The only arginine in the small subunit of bacterial exodeoxyribonuclease 7 sits on a helix within the site targeted here, against a tryptophan and a phenylalanine of an antibody Fv. All structures and binding outcomes described here come from computation, and none from measurement.

Target sequence: MTKFNFEKAMERLEQIIDNLESGNLSLDESIKVFEEGVELSKKCYEKLSKAELKVKQLIKTDSGEFELGLFSEENQ

Starting antibody: VH: EVQLVESGGGLVQPGGSLRLSCAASGFSVEDYAMHWVRQAPGKGLEWVASIWLEFDLTYYADSVKGRFTISADTSKNTAYLQMNSLRAEDTAVYYCARLMNGKKKKIVYAFDYWGQGTLVTVSS VL: DIQMTQSPSSLSASVGDRVTITCRASQSDSDWVAWYQQKPGKAPKLLIYSATTLQSGVPSRFSGSRSGTDFTLTISSLQPEDFATYYCQQVDFRTYTFGQGTKVEIK

Here is the predicted structure of the unmutated complex.
């Protein structure tokens, strides 16, 4: 099972930014690289929102039970 | 050394299913986008699907969308192509390929390593 | 969806000839074009990426160039091992498109 890798996603976003700033991309290439960056950013936001929801669910849990799995992505 | 080995091809009837495997060695499938490209007998190359495993992103050619699912298993360092609702036009040699990384982190889009291919024949 | 129109579909040439294969891309302003060589029964092999960059280990007689929407693969002096089918490839919004191929045959 595959898990989203925030560190690798940030590295790719940095690479995207570096390429956009290089001055070596055409306009069409810049648009495509920018769209990749937007898509990856949306994916990051989606995963952070799921993590936030899981933390809120743990806060509502009775009995003081803690689950290390609250930081795991829910597989659907 | 980088190596890709496909398996799982065979003869199947229309409407049937097959699962192809692409075992990778010399690199981790987490670090490279993995792709499937097919070639019908005597015909050209057609891109089928890609997976960016560390980003949980998958993409499909319109011709296979909804019927094929690309996936990967990091513990086996293997990519997969689940093919459902197979049609005669899906008959092809299926290659897996790795998307290269550019020098000095330059963004490039080319396949630097390919497997030997596995033949899928869809025939009644 | 990008269309790659590759020409010619086949050509005959002699050892030592200069060979030129052209791909026309539907989008004019991207250098993300790659060239592949494929021999019968074998997987494709990357020759050129980013329109003009020679892949490591590929002989210098292979070169790539661009003029507008036309991308060209040139073999400056054809060798016996160069008889093969050649494909161009472009990417657009995460989708990849190949030309239909050019078969280079011995004359």
């Amino acid at each position: 099972m595959t898990k989203f890798n925030f560190e690798k996603a940030m590295e790719r976003l940095e690479q995207i930014i570096d390429n956009l700033e290089s001055g070596n991309l055409s306009l069409d290439e810049s648009i495509k690289v920018f769209e990749e960056g937007v898509e990856l950013s949306k994916k990051c936001y989606e995963k952070l929102s799921k993590a936030e929801l899981k933390v809120k669910q743990l806060i509502k849990t009775d009995s003081g039970e803690f689950e290390l799995g609250l930081f795991s992505e829910e597989n659907q | 050394e980088v190596q890709l080995v496909e398996s799982g091809g065979g003869l199947v009837q229309p409407g049937g299913s097959l699962r192809l495997s692409c075992a990778a060695s010399g690199f981790s499938v987490e670090d490279y986008a993995m792709h499937w490209v097919r070639q019908a007998p005597g015909k050209g190359l057609e891109w089928v699907a890609s997976i960016w495993l560390e980003f949980d992103l998958t993409y499909y050619a319109d011709s296979v969308k909804g019927r094929f699912t690309i996936s990967a298993d990091t513990s086996k360092n293997t990519a997969y192509l689940q093919m459902n609702s197979l049609r005669a036009e899906d008959t092809a040699v299926y290659y897996c390929a790795r998307l290269m990384n550019g020098k000095k982190k330059k963004i490039v889009y080319a396949f630097d390593y390919w497997g030997q291919g596995t033949l899928v024949t869809v025939s009644s | 969806d990008i269309q790659m129109t590759q020409s010619p579909s086949s050509l005959s040439a002699s050892v030592g000839d200069r060979v030129t294969i052209t791909c026309r891309a539907s989008q004019s302003d991207s250098d993300w074009v790659a060239w592949y060589q494929q021999k019968p029964g074998k997987a494709p092999k990357l020759l050129i990426y980013s329109a003009t960059t020679l892949q490591s280990g590929v002989p210098s007689r292979f070169s790539g160039s661009r003029s507008g929407t036309d991308f060209t693969l040139t073999i400056s002096s054809l060798q016996p091992e160069d008889f093969a089918t050649y494909y161009c490839q472009q990417v657009d919004f995460r989708t990849y498109t190949f030309g239909q191929g050019t078969k280079v045959e011995i004359k």

Antibody residues are marked HC (heavy chain) or LC (light chain) and numbered sequentially along each chain; unmarked residues belong to the target. Initially, CDR-H2 covers Arg12 and the target's N-terminus, CDR-H3 lies against Gln15 and Asn19, and the LC faces a largely acidic stretch from Asp28 to Glu39. Each variant is compared with the parent sequence, the best design up to that point.

## Variant 1: HC 59

HC Y59T, in CDR-H2, is computed to be strongly unfavorable. HC Tyr59 rests against Glu39 and hydrogen-bonds to it, and threonine is probably too short to do the same. The variant cannot be placed reliably on the target, so its contacts are unknown.

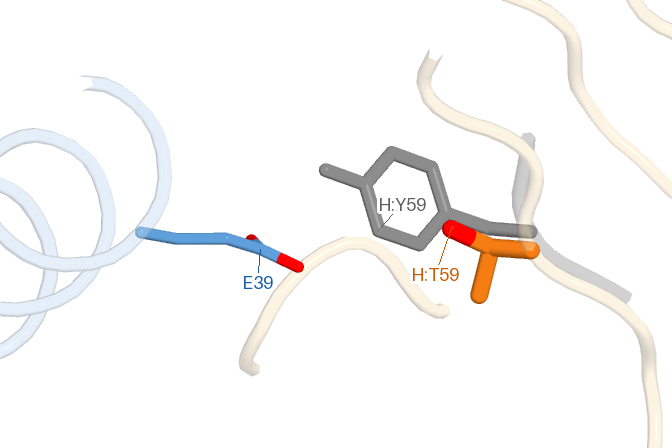
HC Y59T beside Glu39, with the old side chain gray, the new one orange and the target blue. These views use one predicted model apiece and draw its polar contacts as dashes; a bond that most other predictions lack is treated as absent in the text.

## Variant 2: HC 53 and 56, LC 32

Together, HC L53A, HC D56E and LC W32F are computed to be neutral, and the parent sequence stays. HC Ala53 still touches Thr2, adding a backbone hydrogen bond, and LC Phe32 keeps the tryptophan's partners, Glu29, Lys32 and Val33. The longer HC Glu56 reaches the Phe4 backbone and retains the Lys47 salt bridge but loses the one to Lys43. Gains and losses may cancel.

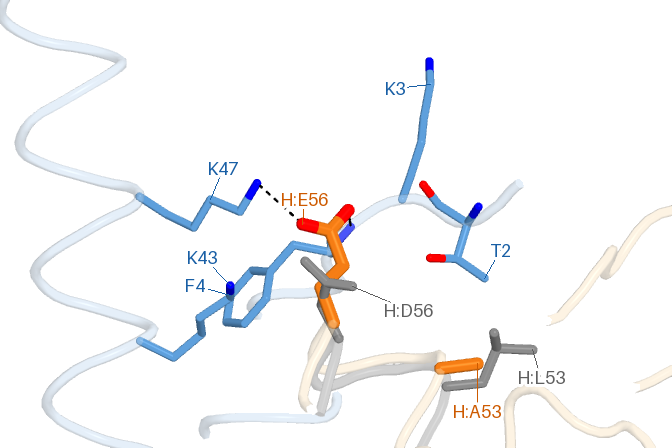
HC D56E and L53A with Thr2, Phe4, Lys43 and Lys47.

## Variant 3: HC 31 and 54, LC 94

The combination of HC D31S, HC E54R and LC R94H is computed to be strongly unfavorable. No dependable complex emerges. Plausible causes are removal of the salt bridges from HC Asp31 to Lys8 and from LC Arg94 to Glu39, and a new positive charge where HC Glu54 lay against Lys8.

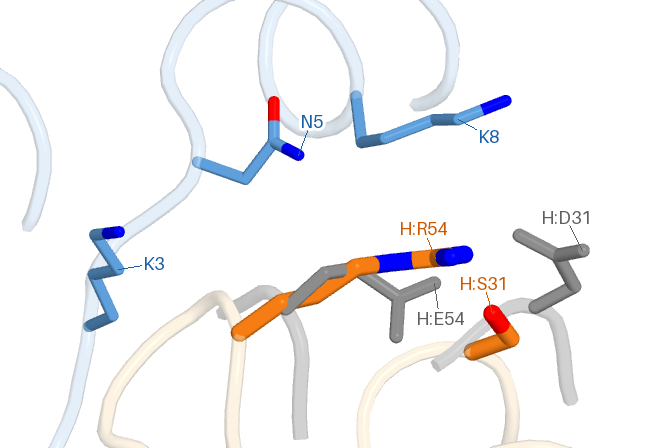
HC E54R and D31S with Lys3, Asn5 and Lys8.

## Variant 4: HC 56, LC 29

Pairing HC D56E with LC D29L is computed to be unfavorable. HC Glu56 behaves as in variant 2. In CDR-L1, leucine gives up the aspartate's contact with Ser26 and lies against Asp28. A hydrophobic side chain may suit this polar edge poorly, although its effect is not isolated.

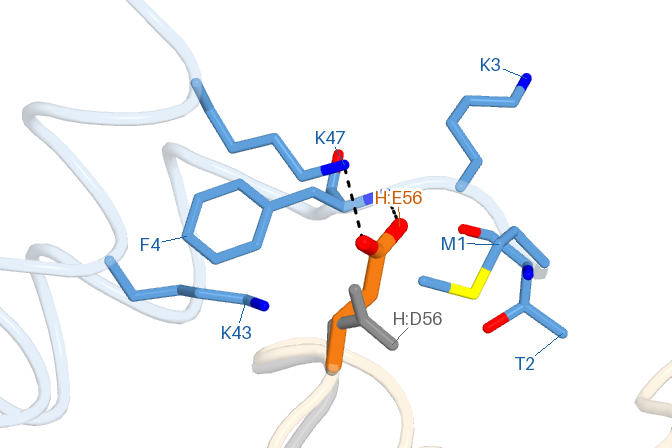
HC D56E with Met1 through Phe4, Lys43 and Lys47.

## Variant 5: HC 30 and 56

HC E30D with HC D56E is computed to be favorable, and both enter the parent sequence. In CDR-H1, HC Glu30 has no persistent partner, whereas the shorter aspartate forms a salt bridge and a backbone hydrogen bond with Lys8. HC Glu56 again spans Phe4 and Lys47. Both acids complement this basic end of the site, and either may contribute.

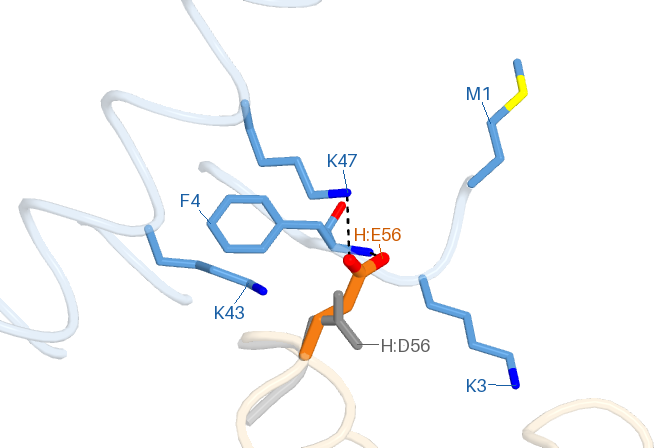
HC D56E among Met1, Lys3, Phe4, Lys43 and Lys47.

## Variant 6: HC 106

In CDR-H3, HC K106Q is computed to be unfavorable. The lysine only grazes Gln15 and Asn19, while the glutamine makes a backbone hydrogen bond with Gln15. HC Lys103 and HC Lys104 also gain contacts, but HC Lys105 loses its backbone hydrogen bonds with Gln15 and Asn19, suggesting that the loop shifts into a poorer arrangement.

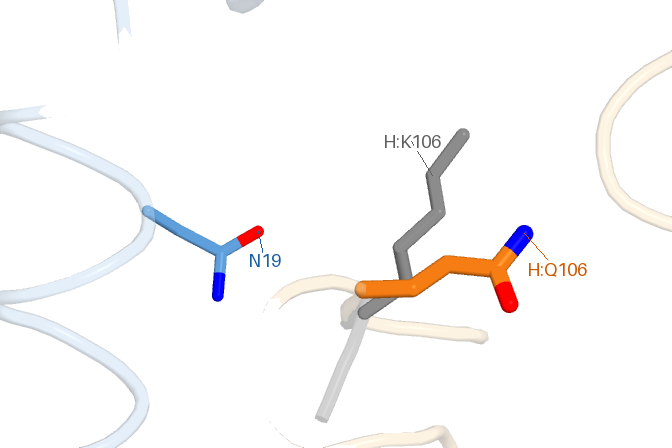
HC K106Q near Asn19.

## Variant 7: HC 105

HC K105G is computed to be strongly unfavorable. The lysine makes backbone hydrogen bonds with Gln15 and Asn19, but the variant gives no trustworthy structure for comparison. Glycine's flexibility may loosen the CDR-H3 shape that supports those bonds.

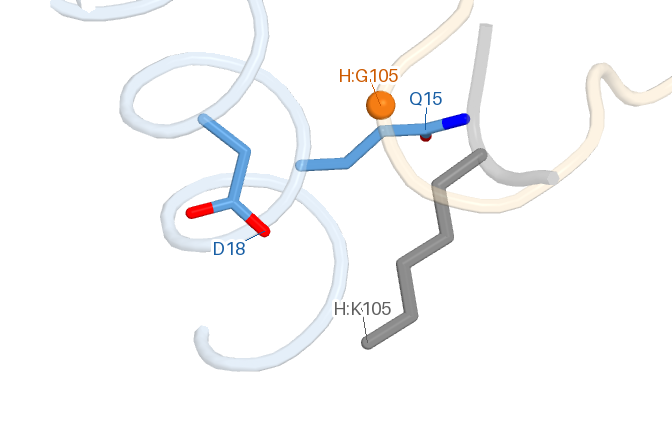
HC K105G with Gln15 and Asp18.

## Variant 8: HC 99, LC 31

The variant carrying HC L99E and LC D31N is computed to be unfavorable. LC Asn31 keeps the backbone hydrogen bond with Glu29 and removes a close approach of negative charges, which would ordinarily help. Neither residue at HC 99 engages the target steadily, so the contacts leave the result unexplained. A charge at the base of CDR-H3 could disturb the antibody's own packing.

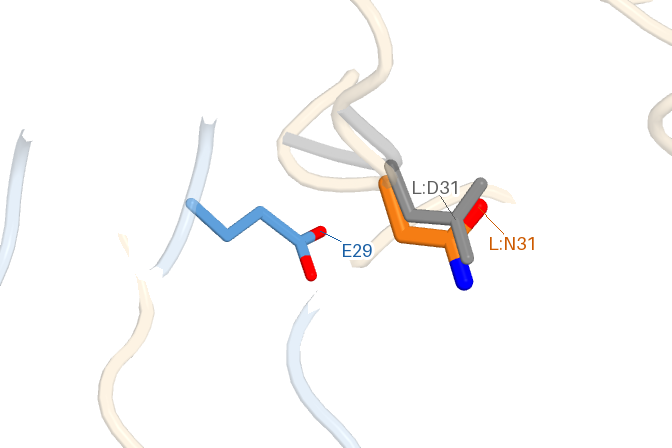
LC D31N beside Glu29.

## Variant 9: LC 91

LC V91G, in CDR-L3, is computed to be favorable and joins the parent sequence. The valine's backbone hydrogen bond with Lys32 disappears, and glycine makes no lasting contact. However, LC Asp92 now packs against Lys32, and LC Arg94 gains a salt bridge with Glu35. Removing the branched side chain may let these neighbors settle onto the helix.

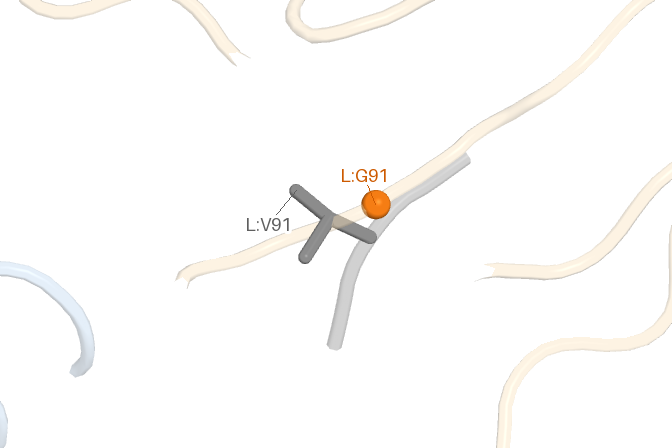
LC V91G, with no target residue near enough to draw.

## Variant 10: LC 29 and 92

LC D29E plus LC D92L is computed to be strongly unfavorable. LC Leu92 still touches Lys32 but cannot form the aspartate's salt bridge. LC Glu29 leaves Asp28 and contacts Leu25, Ser26 and Glu29. Farther away, HC Asp30 loses its Lys8 salt bridge and HC Glu56 its Phe4 hydrogen bond, which suggests that the whole antibody shifts.

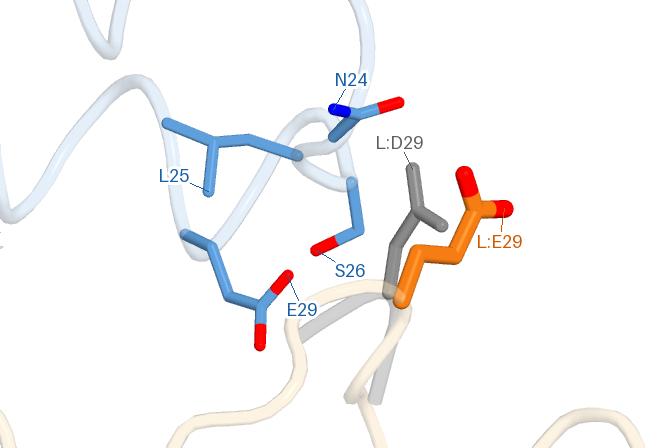
LC D29E with Asn24, Leu25, Ser26 and Glu29, the old binder overlaid on the new pose.

## Variant 11: HC 54, 57 and 104

The set of HC E54S, HC L57S and HC K104N is computed to be favorable and is carried forward. HC Ser54 preserves the main-chain hydrogen bond with Asn5 and the packing against Lys8. HC Ser57 only brushes Glu39 and Lys43, where leucine packed, and HC 104 remains without a steady partner. No new contact explains the gain; small polar residues may simply be easier to accommodate.

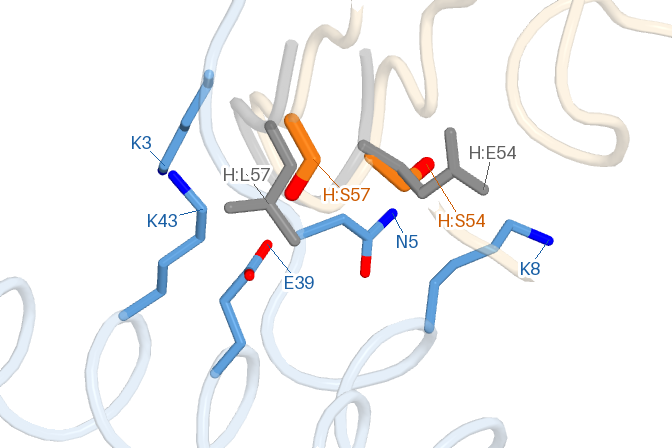
HC E54S and L57S with Asn5, Lys8, Glu39 and Lys43.

## Variant 12: HC 106, LC 32

Combining HC K106R and LC W32Q is computed to be unfavorable. HC Arg106 gains a salt bridge with Glu29, and LC Gln32 hydrogen-bonds to the same residue. Yet the tryptophan's packing against Lys32 and Val33 is lost, as is the hold of HC Tyr59 on Glu39. The new polar contacts apparently fail to make up for these aromatic ones.

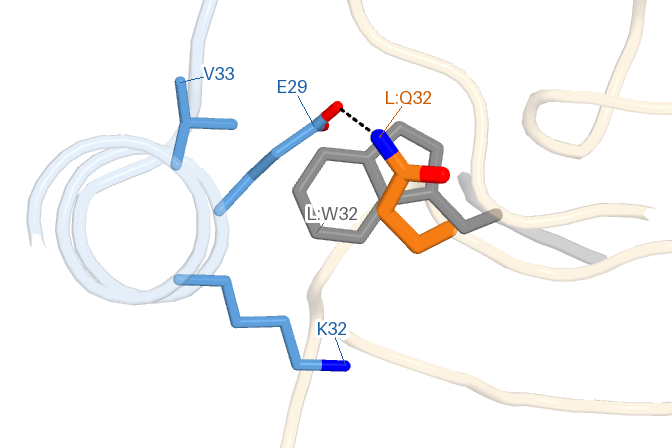
LC W32Q with Glu29, Lys32 and Val33.

## Variant 13: LC 93

LC F93Y is computed to be neutral and is not retained. Either ring lies across Lys32, Glu35 and Glu36, and the added hydroxyl finds no hydrogen-bond partner on the target. LC Arg94 loses its Glu39 salt bridge without evident net cost.

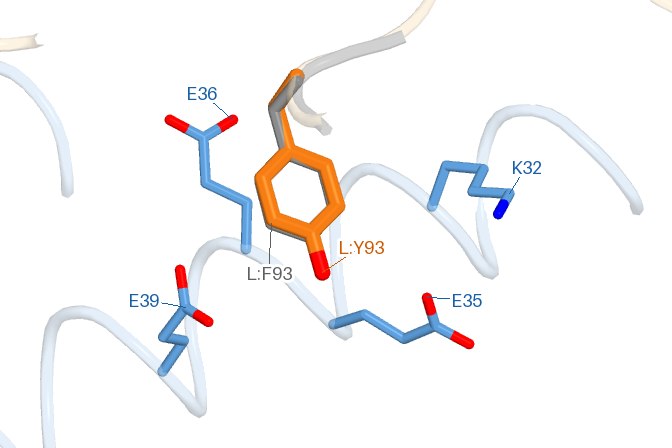
LC F93Y with Lys32, Glu35, Glu36 and Glu39.

## Variant 14: HC 56 and 59, LC 94

Together, HC E56Y, HC Y59K and LC R94H are computed to be unfavorable. HC Tyr56 spreads over Met1 through Phe4 but forfeits the Lys47 salt bridge. HC Lys59 replaces the tyrosine's packing and hydrogen bond at Glu39 with a salt bridge. LC His94 hydrogen-bonds to Glu35, where arginine paired with Glu35 and Glu39. These losses may outweigh the broader N-terminal contact.

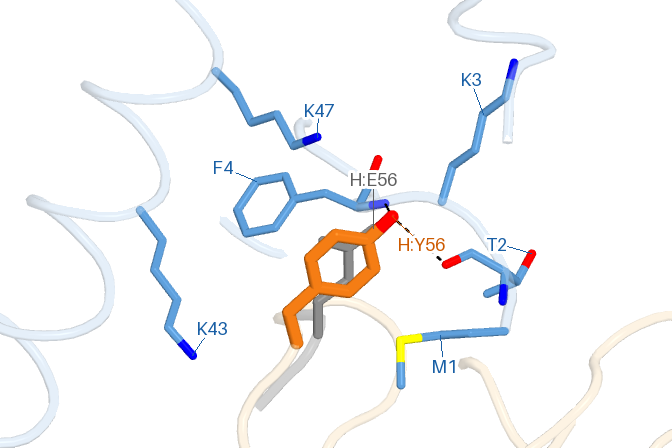
HC E56Y with Met1 through Phe4, Lys43 and Lys47.

## Variant 15: LC 30

LC S30R is computed to be neutral, leaving the parent sequence unchanged. Serine touches Glu29, while arginine also reaches Asp28 and Lys32. Its salt bridge with Asp28 may be offset by repulsion from Lys32.

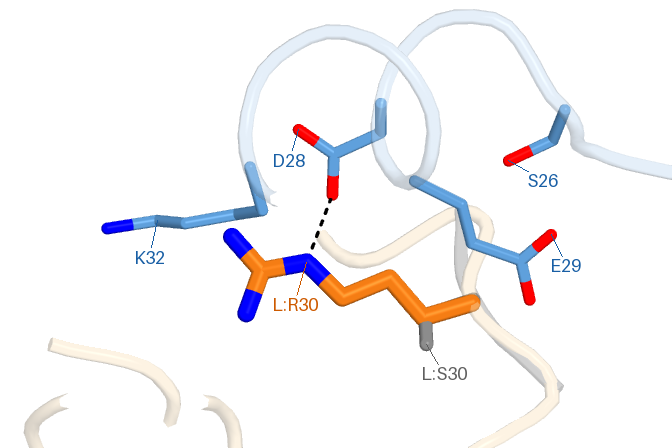
LC S30R with Ser26, Asp28, Glu29 and Lys32.

## Variant 16: LC 29 and 30

LC D29R with LC S30D is computed to be unfavorable. LC Arg29 loses the aspartate's backbone hydrogen bonds with Ser26 and Asp28 and scarcely reaches Glu29. LC Asp30 gains a backbone hydrogen bond with Glu29 but brings a like charge close to it. Either mutation could be responsible.

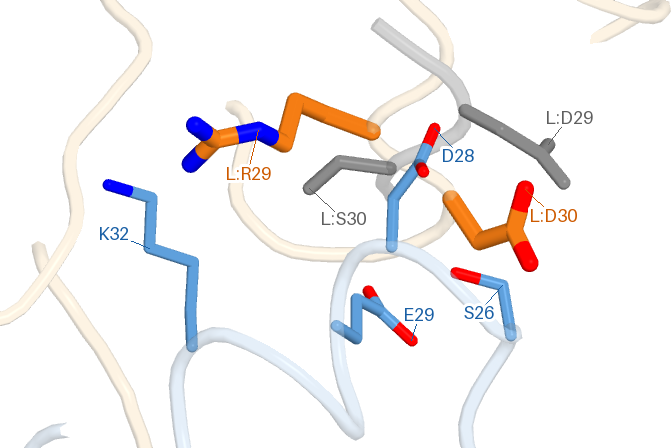
LC D29R and S30D with Ser26, Asp28, Glu29 and Lys32.

## Final design

Variant 11 is the best overall and is computed to be much more favorable than the starting antibody, with a confidently predicted interface. It carries HC E30D, E54S, D56E, L57S and K104N, together with LC V91G.

Final sequence: VH: EVQLVESGGGLVQPGGSLRLSCAASGFSVDDYAMHWVRQAPGKGLEWVASIWLSFESTYYADSVKGRFTISADTSKNTAYLQMNSLRAEDTAVYYCARLMNGKNKKIVYAFDYWGQGTLVTVSS VL: DIQMTQSPSSLSASVGDRVTITCRASQSDSDWVAWYQQKPGKAPKLLIYSATTLQSGVPSRFSGSRSGTDFTLTISSLQPEDFATYYCQQGDFRTYTFGQGTKVEIK

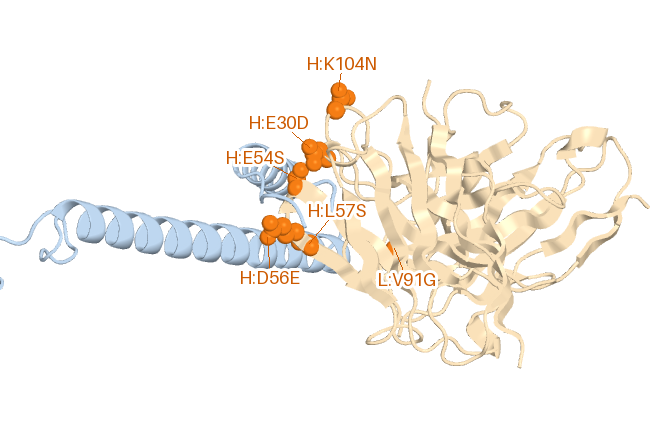
The final complex, with the target pale blue, the binder pale orange and side chains that differ from the start as orange spheres.

## What the predictions favor

The modelled interface rests on aromatic and hydrophobic side chains. HC Trp52 and HC Phe55 lie against Arg12, HC Tyr109 hydrogen-bonds to Arg12 and Glu36, and HC Ile107 contacts Ile16 and Val33, although no variant tests these positions. The predictions favor keeping HC Tyr59 against Glu39 and aromatic rings at LC 32 and LC 93.

Around this core, they favor matched charges: HC Asp31 for Lys8, HC Glu56 for Lys47, LC Asp92 for Lys32, and LC Arg94 for Glu35 and Glu39. HC Asp30 is retained, though its Lys8 contact does not persist in the final model. Small residues fit at LC 91, HC 54 and HC 57. Many of these preferences come from combined mutations and remain inferences.

The predictions argue against glycine at HC 105, threonine at HC 59, and replacing HC Lys106 or LC Asp29. Added contacts alone are a poor guide: the favored designs preserve the backbone hydrogen bonds of CDR-H3 with Gln15 and Asn19, and of CDR-L1 around Ser26, while keeping the aromatic packing and key charge pairs in place.